# Substitutions in a minibinder against a CpXC domain-containing protein

The target is a CpXC domain-containing protein from Chloroflexota, possibly a single domain of it. The site lies mainly along its N-terminal strands and adjoining loops.

Target sequence: MQLRCTYCQTMFAIGREEKLIAIQSMNDENLQYYHAHCPKCRRANRVERLKLEHSYPNWQADLKAITDAPADDSQAGKKL

Starting binder, 81 residues: MREVLDYLREVLEEIERKGKLPNFDMHDAIEFHENIVQDFNNGMSVEDIKISITNFIDYLRGEVPGFEKYYDIILEMMRRQ

Computed backbone of the complex, before any changes:
Amino acid sequence: MQLRCTYCQTMFAIGREEKLIAIQSMNDENLQYYHAHCPKCRRANRVERLKLEHSYPNWQADLKAITDAPADDSQAGKKL
Amino acid sequence: MREVLDYLREVLEEIERKGKLPNFDMHDAIEFHENIVQDFNNGMSVEDIKISITNFIDYLRGEVPGFEKYYDIILEMMRRQ
Repeated sequence: MQLRCTYCQTMFAIGREEKLIAIQSMNDENLQYYHAHCPKCRRANRVERLKLEHSYPNWQADLKAITDAPADDSQAGKKL
Repeated sequence: MREVLDYLREVLEEIERKGKLPNFDMHDAIEFHENIVQDFNNGMSVEDIKISITNFIDYLRGEVPGFEKYYDIILEMMRRQ
């Protein structure tokens, strides 16, 4: 999902791995929002949990696979 | 910088032509590229555009299988800007 920083107007994106981490963190802290940090100014941009979920329809299955898996659960895309 | 943005557009169009990426929002990715081009045309600095492109190709590398070859090319092109 794409974002425009509300402070410096930089365009940036949140990928699937970050979305899963965000949903897991919001579960652990009982929150309905996530703070995405701008790659330029590093300021937190609030993202509603429902927006993250709508942008990632399979998040439940993928989150379950990560939490049920043993070590090495990183999904930063294709490994080098 | 125009050269990098043009190449990135060509890469996105190739992914669209090849792709059966059911979990990837191709329209959103093209729109993201268009927003970066607009920022460049509106006078955003080359340094700031590089930040957005780097974040975007990091995002694409995570979303698009086989993006690594394009990633390396785009990074090298940006180093020459």

The site comprises target strand residues M1, Q2, R4 and Q9 to I14, loop residues C8, G15, P39 and K40, and helical R16. The binder meets it chiefly through helices 2 and 3. All structures and binding outcomes are computational predictions, and none has been measured.

Substitutions always refer to the binder. Each mutant is compared with its parent, the best design up to that point.

## 1. D28->E/F32->W

D28->E/F32->W likely weakens binding. In the parent's helix 2, D28 hydrogen-bonds to target Q2, and F32 rests against target Q2, M11, F12 and A13. The mutant has no reliably modelled pose. Both replacements are larger and may fit this strand surface poorly.

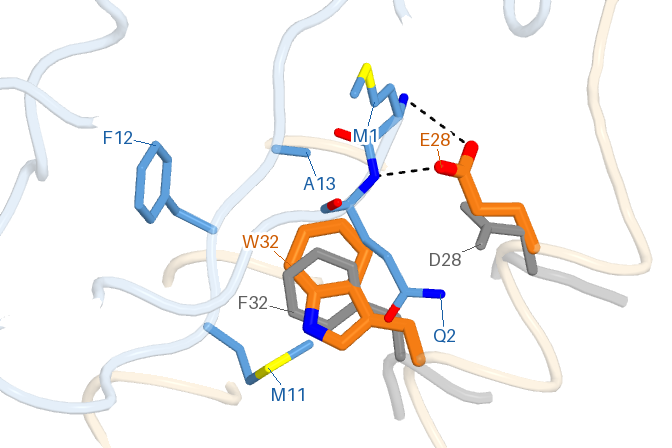
F32->W and D28->E near target Q2 and M11 to A13, with old side chains gray, new ones orange and target residues blue. These views use one predicted model apiece and draw its polar contacts as dashes; the description keeps to bonds found in a majority of the models.

## 2. F32->K/D48->K/E63->D

Carrying F32->K/D48->K/E63->D, the binder is predicted to bind far more weakly than the parent. No dependable pose emerges. Lysine replaces the aromatic ring at 32 and reverses the charge of D48, which pairs with target K40. Shortening E63 may also compromise its salt bridge to target R16. Any of these could contribute.

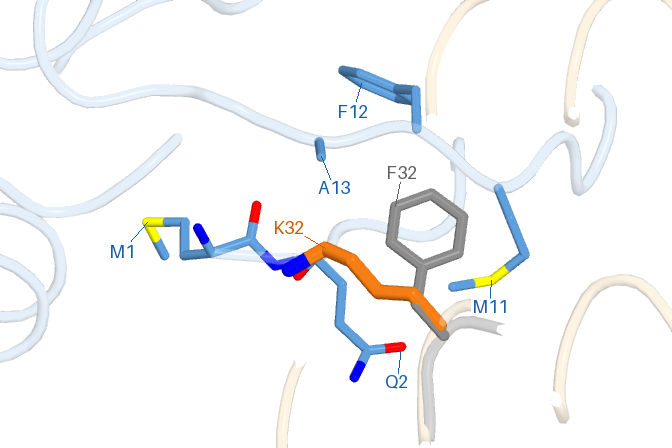
F32->K laid onto the parent's pose, near target Q2 and M11 to A13.

## 3. G62->S/E63->M

G62->S/E63->M appears binding-neutral in the model. Position 62 in helix 3 has no persistent target contact either way. M63 only grazes target G15 and R16, giving up the glutamate's salt bridge and hydrogen bond. Other contacts shift and may compensate, including a new hydrogen bond from binder D28 to the target Q2 backbone.

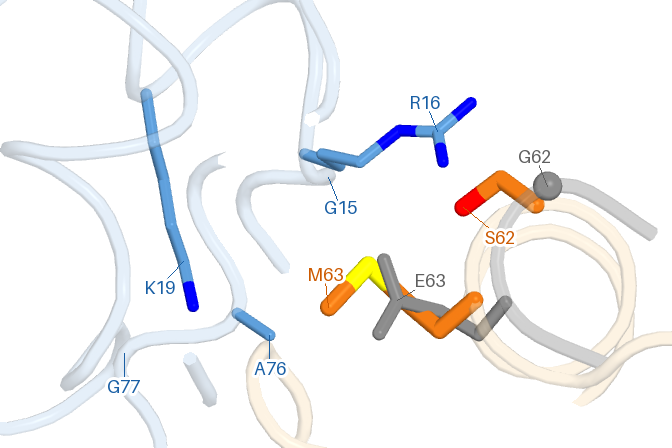
E63->M and G62->S near target G15, R16 and K19.

## 4. N35->K

For N35->K, the prediction is better binding. Like the asparagine, K35 in helix 2 hydrogen-bonds to target Q2 and contacts target M11, but it also packs against Q2. Lysine's longer hydrocarbon stem probably covers more surface while its tip remains a hydrogen-bond donor. This mutant becomes the parent.

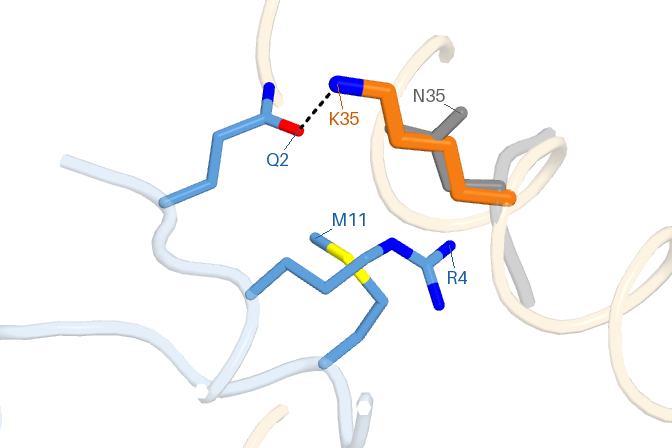
N35->K beside target Q2, R4 and M11.

## 5. F24->E/D39->E

With F24->E/D39->E, the modelled interaction is far weaker than the parent's, and the binder cannot be placed with confidence. D39 in helix 2 forms a salt bridge with target R4, and glutamate keeps the charge but alters its reach. F24, in a loop, has no lasting target contact, though replacing it with a charge could disturb the binder's fold.

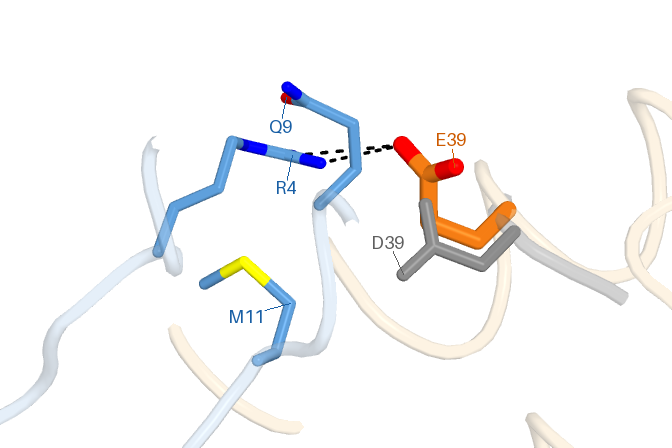
D39->E near target R4, Q9 and M11.

## 6. D48->T/Y59->H

D48->T/Y59->H seems to help predicted binding, although both helix 3 positions lose contact. T48 gives up the salt bridge to target K40 and only brushes C8, T10 and K40. H59 keeps target A13 but, unlike tyrosine, no longer packs against I14 or G15.

Elsewhere, binder D28 gains contact with target M1 and a hydrogen bond to the Q2 backbone, and binder N23 meets target R16, while binder E63 loses its salt bridge. A small reseating of the binder may explain the gain. Both substitutions are carried forward.

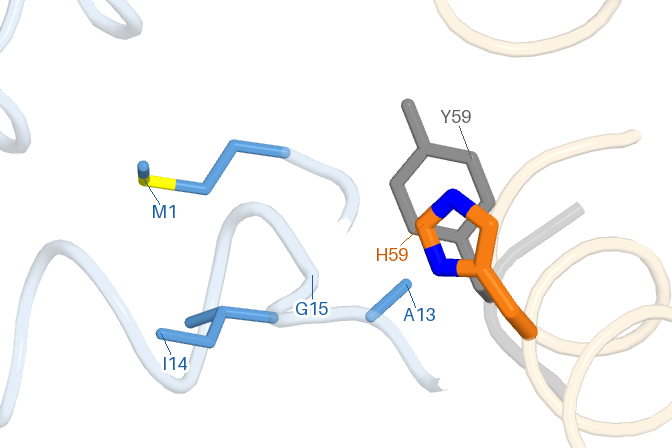
Y59->H near target M1, A13, I14 and G15.

## 7. I51->V/G62->E

I51->V/G62->E is expected to improve binding. In helix 3, V51 lies against target T10 and K40 just as isoleucine does, and position 62 still has no stable partner. The contacts do not explain the gain, although glutamate generally favors a helix more than glycine does. The pair is retained.

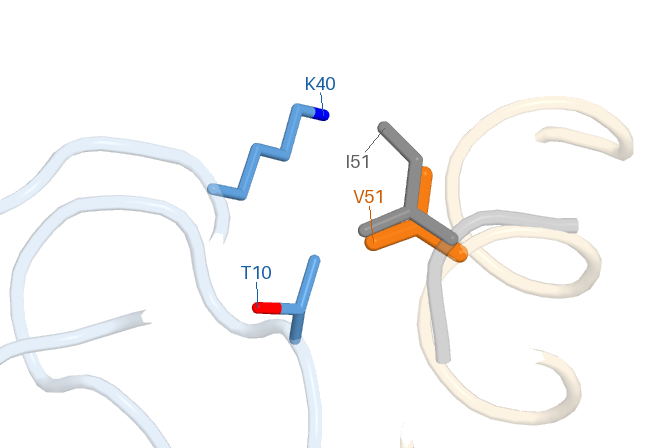
I51->V beside target T10 and K40.

## 8. K20->P/F56->L/D58->N

Carrying K20->P/F56->L/D58->N, the binder forms a stronger predicted interaction than the parent. Loop position 20 and helix 3 positions 56 and 58 make no sustained target contact before or after. Binder T48, however, gains a hydrogen bond to target K40, suggesting an indirect effect through the binder's shape. This mutant becomes the parent.

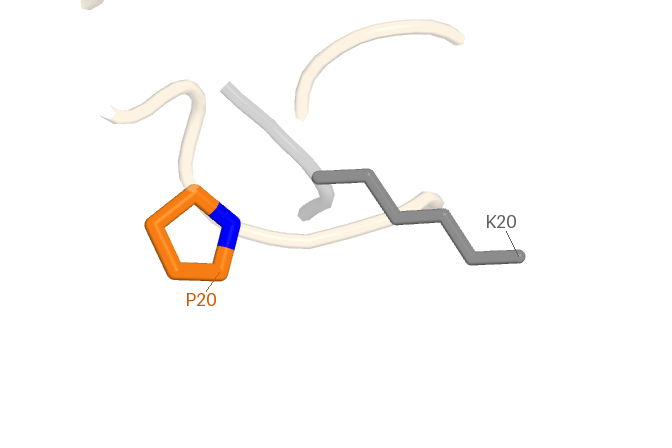
K20->P, with the parent binder laid onto the new pose and no target residue close enough to draw.

## 9. V51->E/E63->Y

V51->E/E63->Y seems to hurt binding in the model. E51 still contacts target T10 and K40, but forms no salt bridge. Y63 keeps the hydrogen bond to the target R16 backbone and adds packing on G15. Binder E62 now approaches target E17, and this repulsion, or the unpaired charge at 51, may outweigh the added contact.

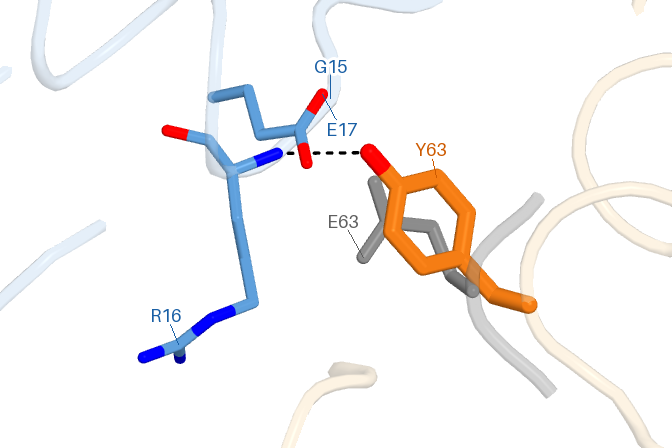
E63->Y near target G15, R16 and E17.

## 10. E31->Y/E63->F

For E31->Y/E63->F, the forecast is far worse binding, with no trustworthy pose. In the parent, E31 in helix 2 hydrogen-bonds to target Q2, and E63 to the target R16 backbone. Both become bulky rings. Since methionine is tolerated at 63 in mutant 3, losing that hydrogen bond may not be the whole explanation.

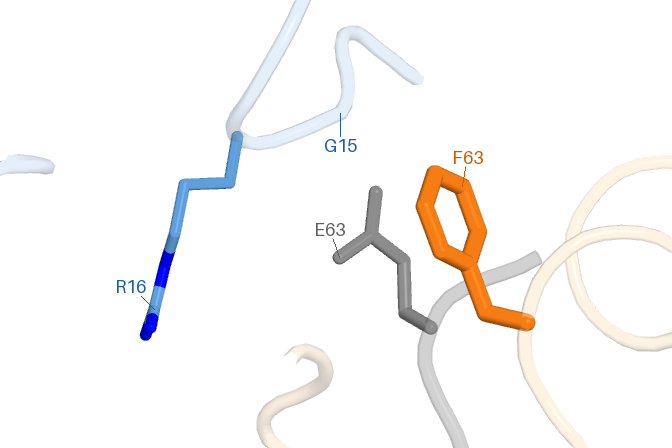
E63->F near target G15 and R16.

## 11. D39->E/E63->L

With D39->E/E63->L, the computed interaction is far weaker than the parent's, and the pose is uncertain. Leucine's side chain cannot hydrogen-bond to target R16, and position 39 is again lengthened opposite target R4. Together with mutant 5, this suggests that the R4 salt bridge needs aspartate's shorter reach, though neither mutant isolates it.

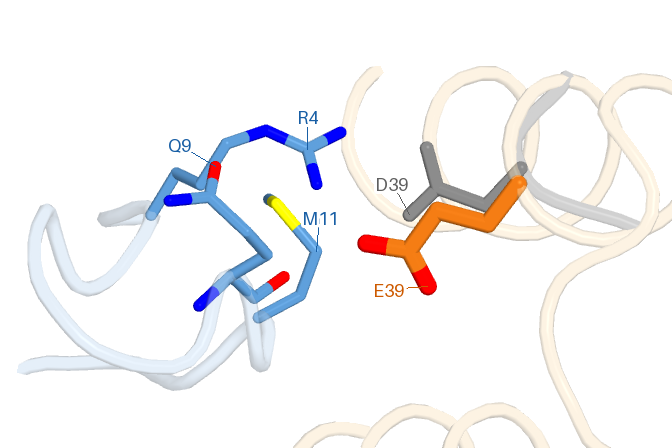
D39->E laid onto the parent's pose, near target R4, Q9 and M11.

## 12. D28->H/F32->V/K35->Y

D28->H/F32->V/K35->Y appears to hurt predicted binding severely, and no convincing pose is found. All three helix 2 residues contact target Q2 in the parent. Rings at 28 and 35 may disrupt the hydrogen bonds there, while valine is probably too small to span target M11 to A13 as F32 does.

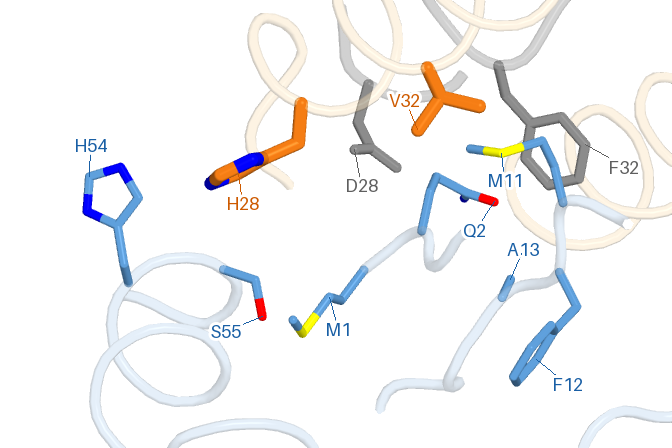
D28->H and F32->V near target M1, Q2 and M11 to A13.

## 13. M44->K/T48->D

M44->K/T48->D likely makes binding far worse. Loop residue M44 only skims target R4 and Q9, whereas K44 hydrogen-bonds to the Q9 backbone but brings a positive charge near R4. D48 trades threonine's hydrogen bond to target K40 for a salt bridge. Binder D28 loses a hydrogen bond to target Q2, and binder V51 and S52 lose packing on target T10 and M11. Repulsion from R4 may be shifting the binder along the strands.

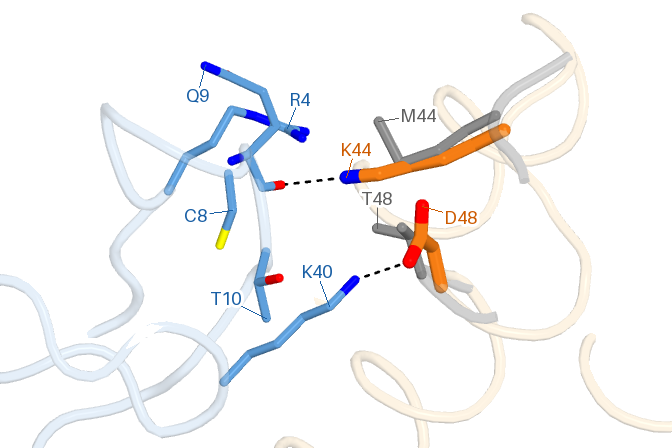
M44->K and T48->D near target R4, Q9, T10 and K40.

## 14. N23->Y/S52->D

Carrying N23->Y/S52->D, the binder is expected to bind far more weakly than the parent. Local contacts persist, with loop residue 23 against target R16 and helix 3 residue 52 packing and hydrogen-bonding at target M11. However, binder D28 and K35 lose hydrogen bonds to target Q2. The larger side chains may displace the binder enough to loosen helix 2.

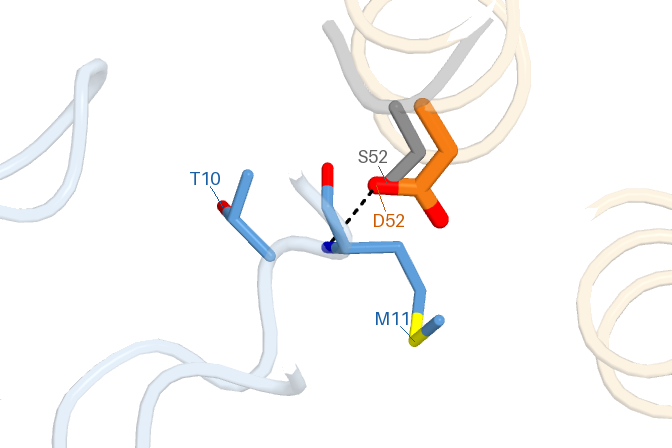
S52->D beside target T10 and M11.

## 15. F32->V/D39->Q/T48->E

F32->V/D39->Q/T48->E seems to hurt modelled binding greatly, leaving the binder without a reliable placement. The mutant removes the ring over target M11 to A13, neutralizes the partner of target R4, and puts a longer, acidic residue opposite target K40. Their individual effects cannot be separated.

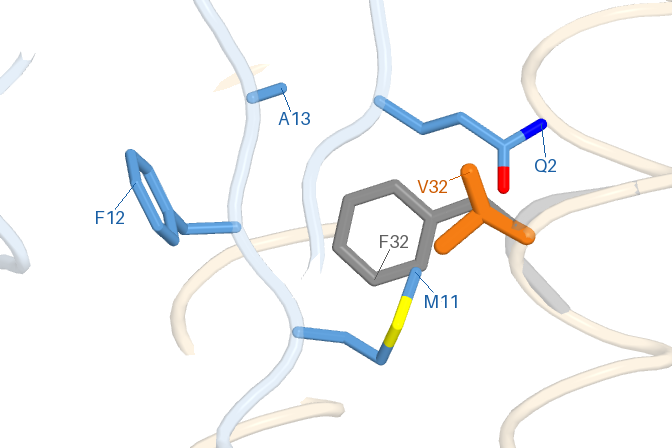
F32->V laid onto the parent's pose, near target Q2 and M11 to A13.

## 16. N23->Q/V51->Y

For N23->Q/V51->Y, the prediction is worse binding. Q23 keeps its packing on target R16 and adds a hydrogen bond. Y51 still contacts target K40 but loses T10, which binder T48 now touches. Tyrosine may be too large for the space valine occupies.

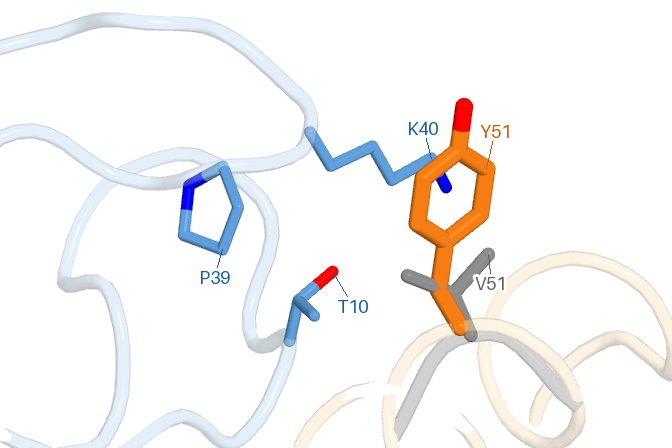
V51->Y near target T10, P39 and K40.

## Best design and target preferences

Mutant 8 is the best design overall, with a confidently modelled interface and far better predicted binding than the start. It carries K20->P/N35->K/D48->T/I51->V/F56->L/D58->N/Y59->H/G62->E.

Final binder sequence: MREVLDYLREVLEEIERKGPLPNFDMHDAIEFHEKIVQDFNNGMSVETIKVSITNLINHLREEVPGFEKYYDIILEMMRRQ

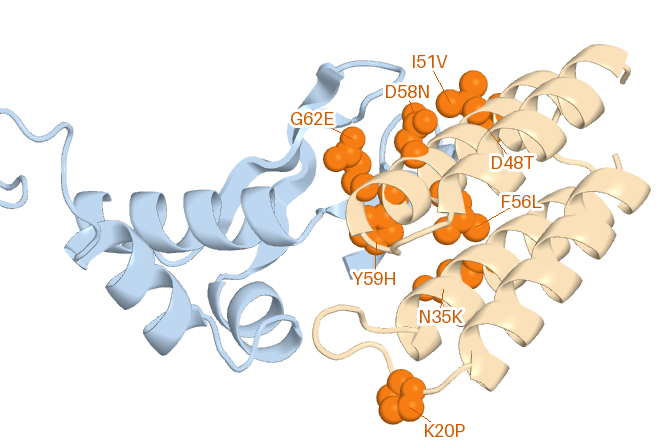
The final complex, with the target pale blue, the binder pale orange and side chains that differ from the start as orange spheres.

On helix 2, the predictions favor hydrogen-bonding side chains around target Q2, supplied by binder D28, E31 and K35. They also favor phenylalanine at 32 over target M11 to A13, and aspartate at 39 opposite target R4.

On helix 3, they favor compact residues: neutral, polar T48 by target K40, small hydrophobic V51 by T10, and H59 over A13. Binder S52 and N55 hydrogen-bond to the target M11 backbone, and N23 and E63 meet target R16. Salt bridges to K40 and R16 appear dispensable.

The predictions disfavor replacing F32 or D39, adding positive charge near target R4, charging position 48, and placing large or acidic residues at 51 or 52. Only N35->K is tested alone, so the other preferences are inferred from combined substitutions.